Substitutions in a minibinder against an ArsR family regulator

The target is an ArsR family transcriptional regulator from Caldiarchaeum subterraneum. Its site is mostly helical, a hydrophobic surface bordered by charged side chains.

Target sequence: MMRGTEKKIYQFHAEFCKTFSHPIRLAIIDLLRNGEKNVAELQKELGIRQTTISQHLAVLRRIGAVIARNEGRVVYYKLADERIIKAYDMLDKVIKDIRTKEAKILAK

Starting binder, 89 residues: SSKKDKMLDYMQLLIDHSDDEDFMFIFIVFLFFQLRRYASEEQREDLEEILKKAEENPREGMKMMRDFIANNFEDLPDDFYEDFGFFNQ

Here is the predicted structure of the unmutated complex.
Amino acid sequence: MMRGTEKKIYQFHAEFCKTFSHPIRLAIIDLLRNGEKNVAELQKELGIRQTTISQHLAVLRRIGAVIARNEGRVVYYKLADERIIKAYDMLDKVIKDIRTKEAKILAK
Amino acid sequence: SSKKDKMLDYMQLLIDHSDDEDFMFIFIVFLFFQLRRYASEEQREDLEEILKKAEENPREGMKMMRDFIANNFEDLPDDFYEDFGFFNQ
């Protein structure tokens, strides 16, 4: 039956978004659109601990969204590839659609 | 592995039953960039072909990616699958 299948697909979509749509990581991507930043510069904008930012940058680097270059003791990060940036932009719309559907399911 | 099987089953569910082609494309893009870390040069060329097809037709790109993962990548680490939400529970 399509209803049971649709719920299963929706549940998988929600799990995907929990993994890939962390608010801090989305904020980091937005800050990097205008050029490279180091962790201290990101901290200035985000107001959270540098160790937390570094953990999220490690995830973004692992999935290929950012690349790092060393300049002395300082590491700078920039957005790596237009194709993954496009996917992140599309993901914001998909997250909104998923949350709307989740609210409707829970209201029933 | 059971996590690989869960991912392949989910991809098949999307292929067969979902109309959300934007989500299919997004999923393929994230897979593309993560799989490249483990891919040979020849496999990277295959991944580029899959991404090119996905831009044109996400459902067909998903079929190609599902088959590609099924026939390759036997030893991907657990955190690869867990990043996509596939756990053993």

The binder's second helix lies across target Phe16, Phe20, Ile84, Met90 and Leu91, with target Arg62 and Arg83 nearby. All structures and binding effects described here are computed, and none is measured. Every substitution is in the binder, and each design is made from and compared with the running best, initially the starting binder.

1. What does D22P+F25V do early in helix 2? It gives a large predicted loss. Binder Asp22 and Phe25 both rest on target Met90 beforehand, but the variant cannot be placed reliably on the target. Proline and valine may disturb the helix, though neither is tested alone.

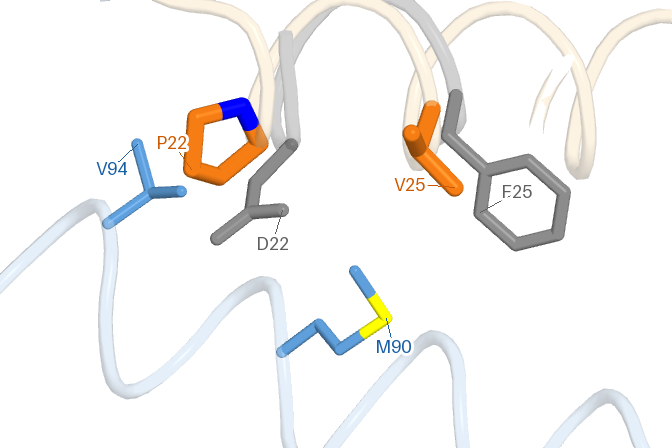
D22P+F25V is shown near target Met90 and Val94, with old side chains gray, new ones orange and target residues blue. Dashes in these pictures mark polar contacts in a single prediction; the text follows the consensus of the predictions, so the two can differ.

2. How does F33I, further along that helix, fare? The result is a predicted loss. Binder Phe33 covers target Asp81, Arg83 and Ile84, whereas isoleucine lies against target Gly64 instead. A new salt bridge from binder Arg36 to target Asp81 apparently cannot make up for the broad ring.

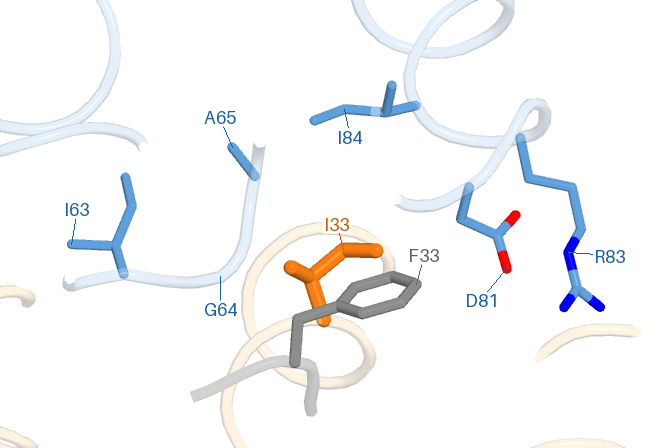
F33I is shown with target Gly64, Asp81, Arg83 and Ile84.

3. What about F32M, one residue earlier? A loss is predicted. Binder Phe32 lies against target Arg83, which methionine only grazes, and binder Asp83 loses its backbone hydrogen bond to target Thr19. A flat ring probably supports arginine better than a flexible chain does.

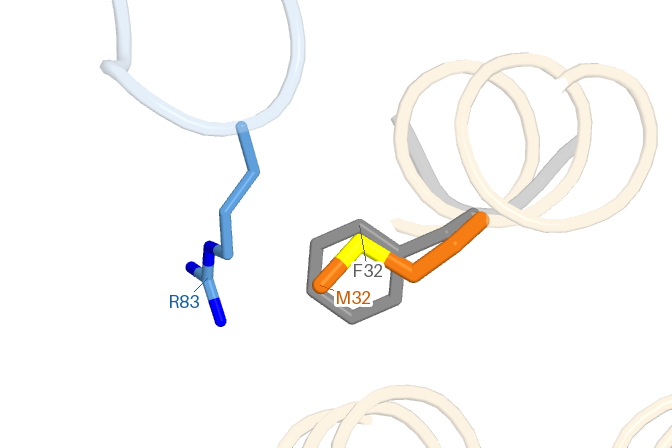
F32M is shown beside target Arg83.

4. What comes of F32L+E55S, in helices 2 and 3? The pair brings a large predicted loss. Binder Phe32 originally leans on target Arg83, and binder Glu55 just brushes it. The variant has no dependable modelled placement, so contacts cannot show which substitution is responsible.

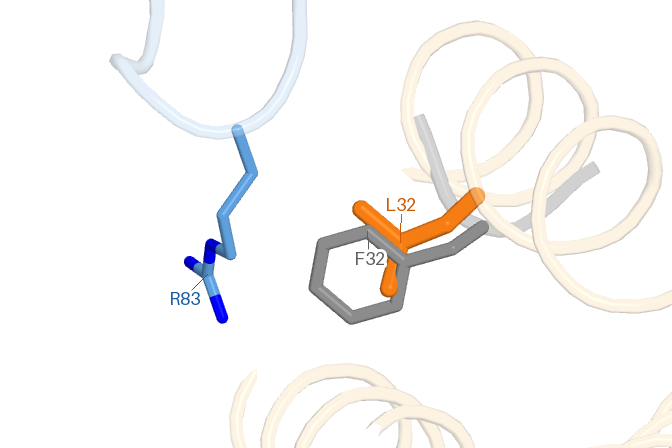
F32L is shown beside target Arg83.

5. How does Q34A+F87H, in helix 2 and the terminal loop, compare? It yields a large predicted gain, and both substitutions carry forward in the new running best. Binder Ala34 touches target Ile63 as glutamine did, but adds a hydrogen bond between their backbones, suggesting that a small side chain allows a closer approach. Binder His87 grazes target Glu15, where phenylalanine had no lasting contact. Elsewhere, binder Tyr10 gains contact with target Ile9 and a hydrogen bond to target His13, and binder Phe23 reaches target Ile98. Neither substitution can be credited alone.

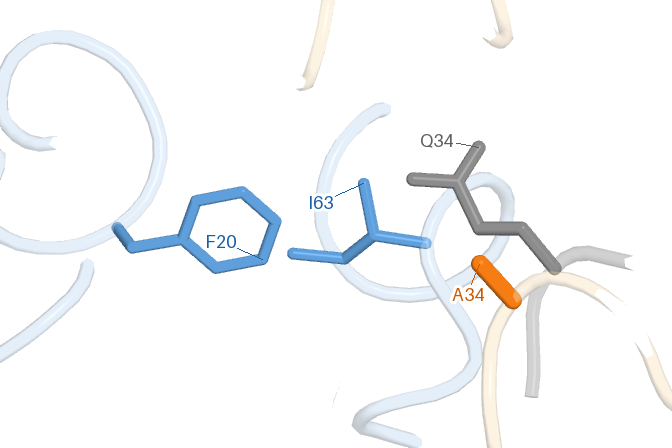
Q34A is shown with target Phe20 and Ile63.

6. What happens when R36Q+R37L takes positive charge off helix 2? Predicted binding is essentially unchanged, and the running best stays. Binder Gln36 removes a like charge near target Arg83 but finds no stable partner. Binder Leu37 settles against target Arg62, which arginine only skimmed. Neither binder arginine appears essential here.

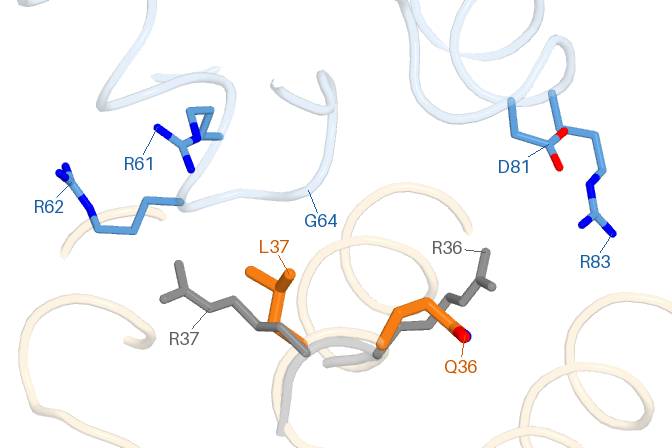
R36Q+R37L is shown with target Arg61, Arg62, Asp81 and Arg83.

7. What is the effect of L51V in helix 3? The prediction stays level, and valine is not kept. Binder Leu51 reaches target Arg83 and the shorter valine does not, so this contact seems to contribute little.

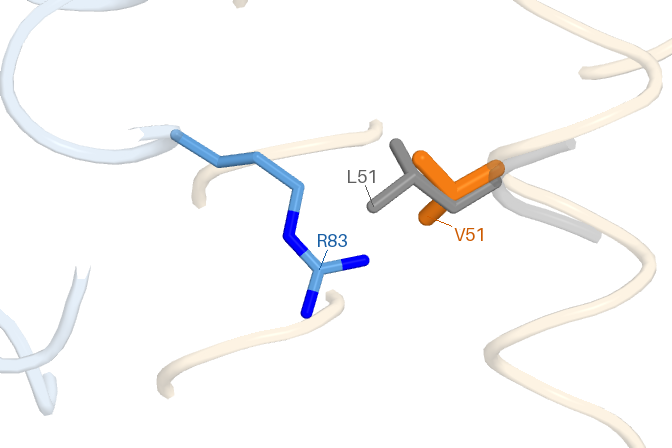
L51V is shown near target Arg83.

8. How do the tryptophans of A34W+F86W fare? They produce a large predicted loss. Binder Trp34 loses alanine's backbone hydrogen bond and hardly meets target Ile63, while Trp86 in the binder's loop stays on target Phe12 as phenylalanine did. Bulk at position 34 may hold the helix away, although the pairing leaves this uncertain.

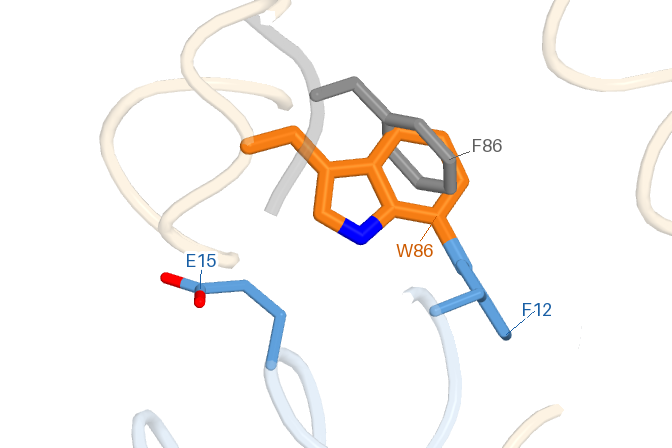
F86W is shown with target Phe12 and Glu15.

9. What follows from D22L+H87R? There is no clear predicted change, so neither is kept. Binder Leu22 retains aspartate's contact with target Met90 and adds target Val94, while binder Arg87 turns a glancing contact with target Glu15 into a salt bridge. These additions do not explain the flat result.

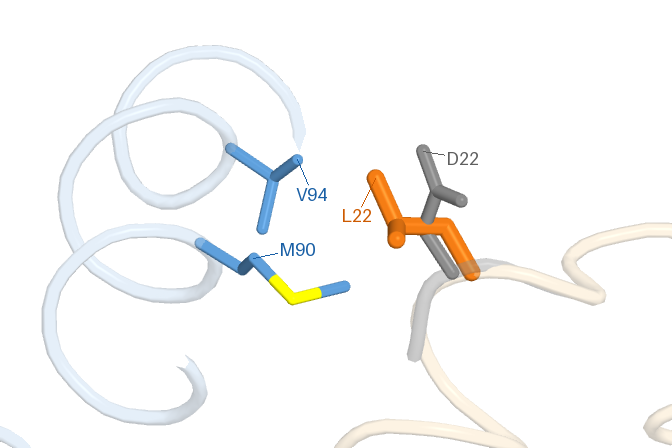
D22L is shown with target Met90 and Val94.

10. Where does H17T+F33I leave the design? It ends in a predicted loss. In binder helix 1, threonine touches target Thr5 as histidine did. Binder Ile33 keeps target Gly64, Asp81 and Ile84 but gives up target Ala80 and Arg83, and neighbouring binder Ala34 loses its backbone hydrogen bond. Together with design 2, this suggests that the ring matters at position 33.

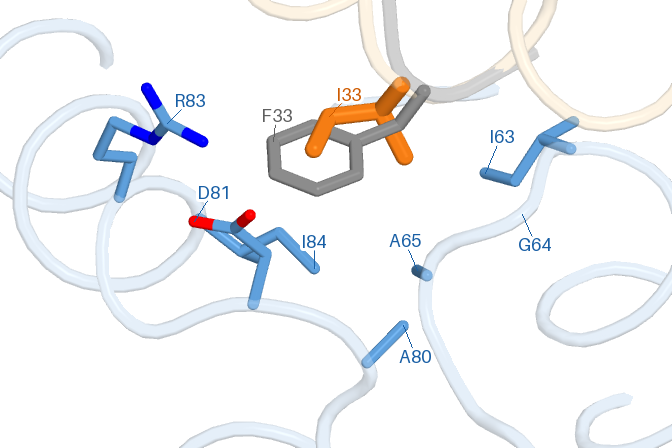
F33I is shown with target Gly64, Ala80, Asp81, Arg83 and Ile84.

11. What does I26A+D79E do in helices 2 and 5? The outcome is a predicted loss. Binder Ile26 nestles among target Phe16, Met90, Leu91 and Val94, whereas alanine merely skims target Ala87. Binder Glu79 preserves aspartate's salt bridge with target Arg62, making the lost hydrophobic packing the likelier cause.

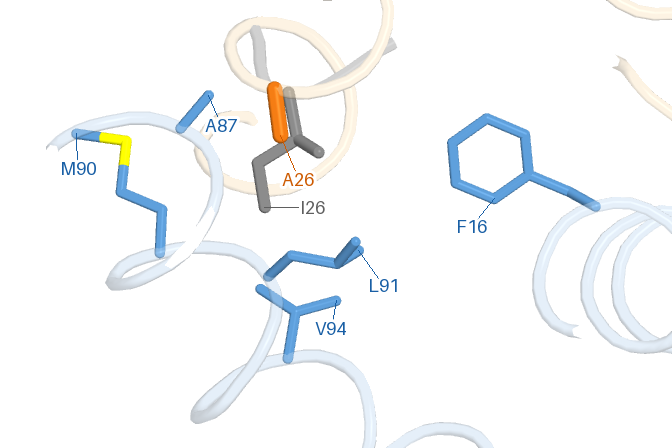
I26A is shown with target Phe16, Ala87, Met90, Leu91 and Val94.

12. How does helix 5 take D83W? With a predicted loss. Binder Trp83 keeps the backbone hydrogen bond to target Thr19 and lies against target Thr19, Arg62 and Ile63, but aspartate's salt bridge to that arginine is gone. Complementary charge appears more useful here than added surface.

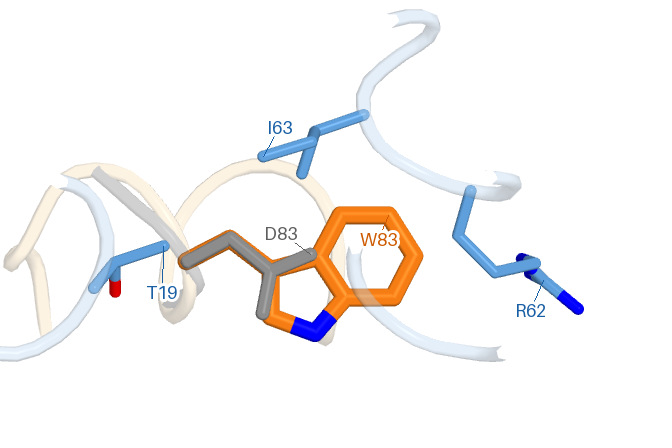
D83W is shown with target Thr19, Arg62 and Ile63.

13. What results from E48D+F84I, in helices 3 and 5? A large loss is predicted. Binder Asp48, shorter than glutamate, drops the salt bridge to target Arg83, and binder Phe32 and Phe33 also leave that arginine. Binder Ile84 keeps target Phe20 but loses phenylalanine's contact with target Phe16. Reduced reach at either position could be responsible.

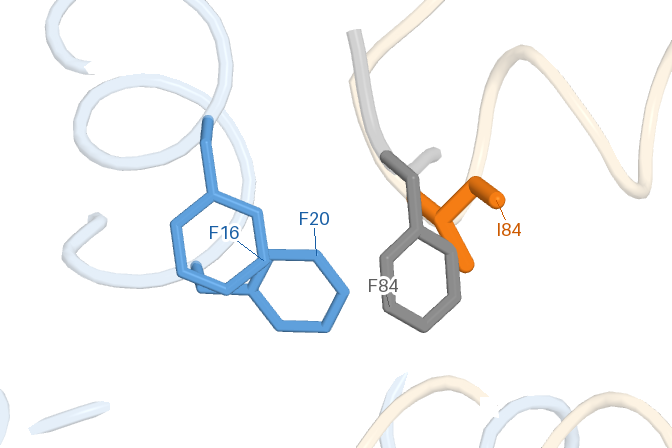
F84I is shown with target Phe16 and Phe20.

14. What happens when F30Y adds a hydroxyl midway along helix 2? It causes a large predicted loss. Binder Phe30 sits among target Phe16, Phe20, Ile84, Ala87, Tyr88 and Leu91, and tyrosine retains only the phenylalanines. This hydrophobic pocket probably lacks the room or the hydrogen-bond partner that a buried hydroxyl needs.

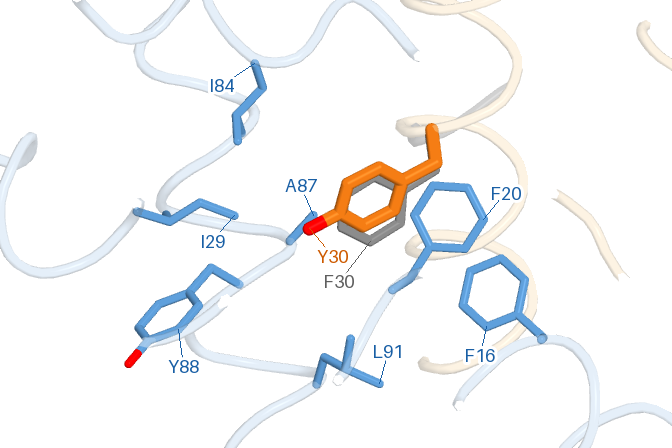
F30Y is shown with target Phe16, Phe20, Ile84, Ala87, Tyr88 and Leu91.

15. How does F23I+I26L, also in helix 2, compare? It is predicted to be about even, and is not carried forward. Binder Ile23 trades target Phe16 for Val94, and binder Leu26 trades target Phe16 for Ala87, each keeping its other partners. This patch seems to accept different hydrophobic shapes of sufficient size.

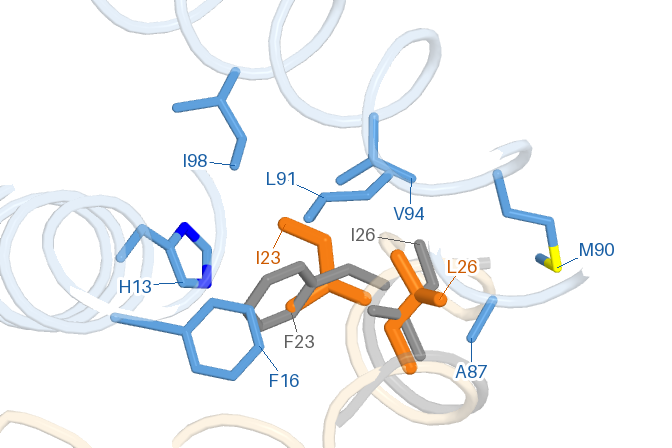
F23I+I26L is shown with target His13, Phe16, Ala87, Met90, Val94 and Ile98.

16. What does V29L do in the middle of helix 2? It brings a predicted gain and becomes the running best. Leucine touches target Ala87 just as valine did, so the local contact does not explain the result. Further along, binder Arg36 gains a salt bridge with target Asp81 and binder Arg37 settles on target Arg62, while some contacts lapse, including that of binder Asp22 with target Met90. Leucine's greater length and stronger preference for helices may seat this segment better.

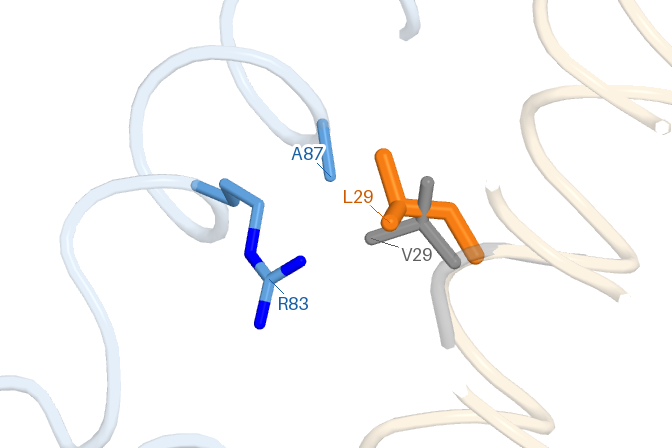
V29L is shown with target Arg83 and Ala87.

17. What difference does R37F+L51I make? Little is predicted, and the running best stands. Binder Phe37 gives up arginine's hydrogen bond to the backbone of target Arg61 and its contact with target Arg62, but reaches target Ile67. Binder Ile51 only brushes target Arg83, where leucine rested, and binder Ala34 loses its backbone hydrogen bond. New packing may offset the missing bonds.

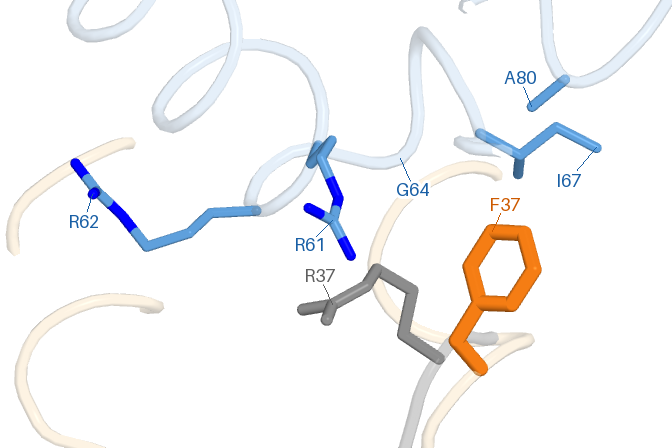
R37F is shown with target Arg61, Arg62, Gly64 and Ile67.

The best design overall is design 16, carrying V29L+Q34A+F87H, with a confidently modelled interface and a large predicted gain over the start.

Final sequence: SSKKDKMLDYMQLLIDHSDDEDFMFIFILFLFFALRRYASEEQREDLEEILKKAEENPREGMKMMRDFIANNFEDLPDDFYEDFGFHNQ

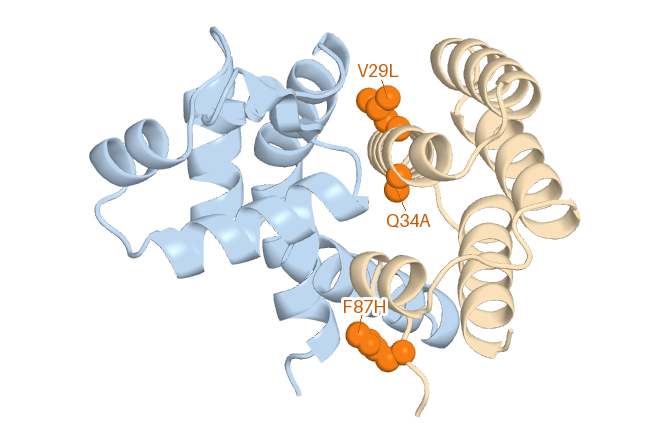
The final complex is shown with the target pale blue, the binder pale orange and the side chains of V29L+Q34A+F87H as orange spheres.

For this target, the predictions favor a hydrophobic face on binder helix 2. Binder Phe30 fills the pocket by target Phe16 and Phe20, binder Phe32 and Phe33 lay their rings against target Arg83, and binder positions 23 and 26 take sizeable nonpolar side chains. Leucine is preferred to valine at binder position 29. Alanine at 34 suits the close approach to target Ile63, though its predicted gain comes paired with histidine at 87.

Around that face, the predictions favor binder Asp83 opposite target Arg62 and, on the evidence of a joint change, keeping binder Glu48 and Phe84. Binder positions 36, 37 and 51 appear more tolerant. The changes to avoid are a hydroxyl at 30, removal of the rings at 32 or 33 and tryptophan at 83. Paired substitutions also argue against alanine at 26, bulk at 34, and proline at 22 with valine at 25.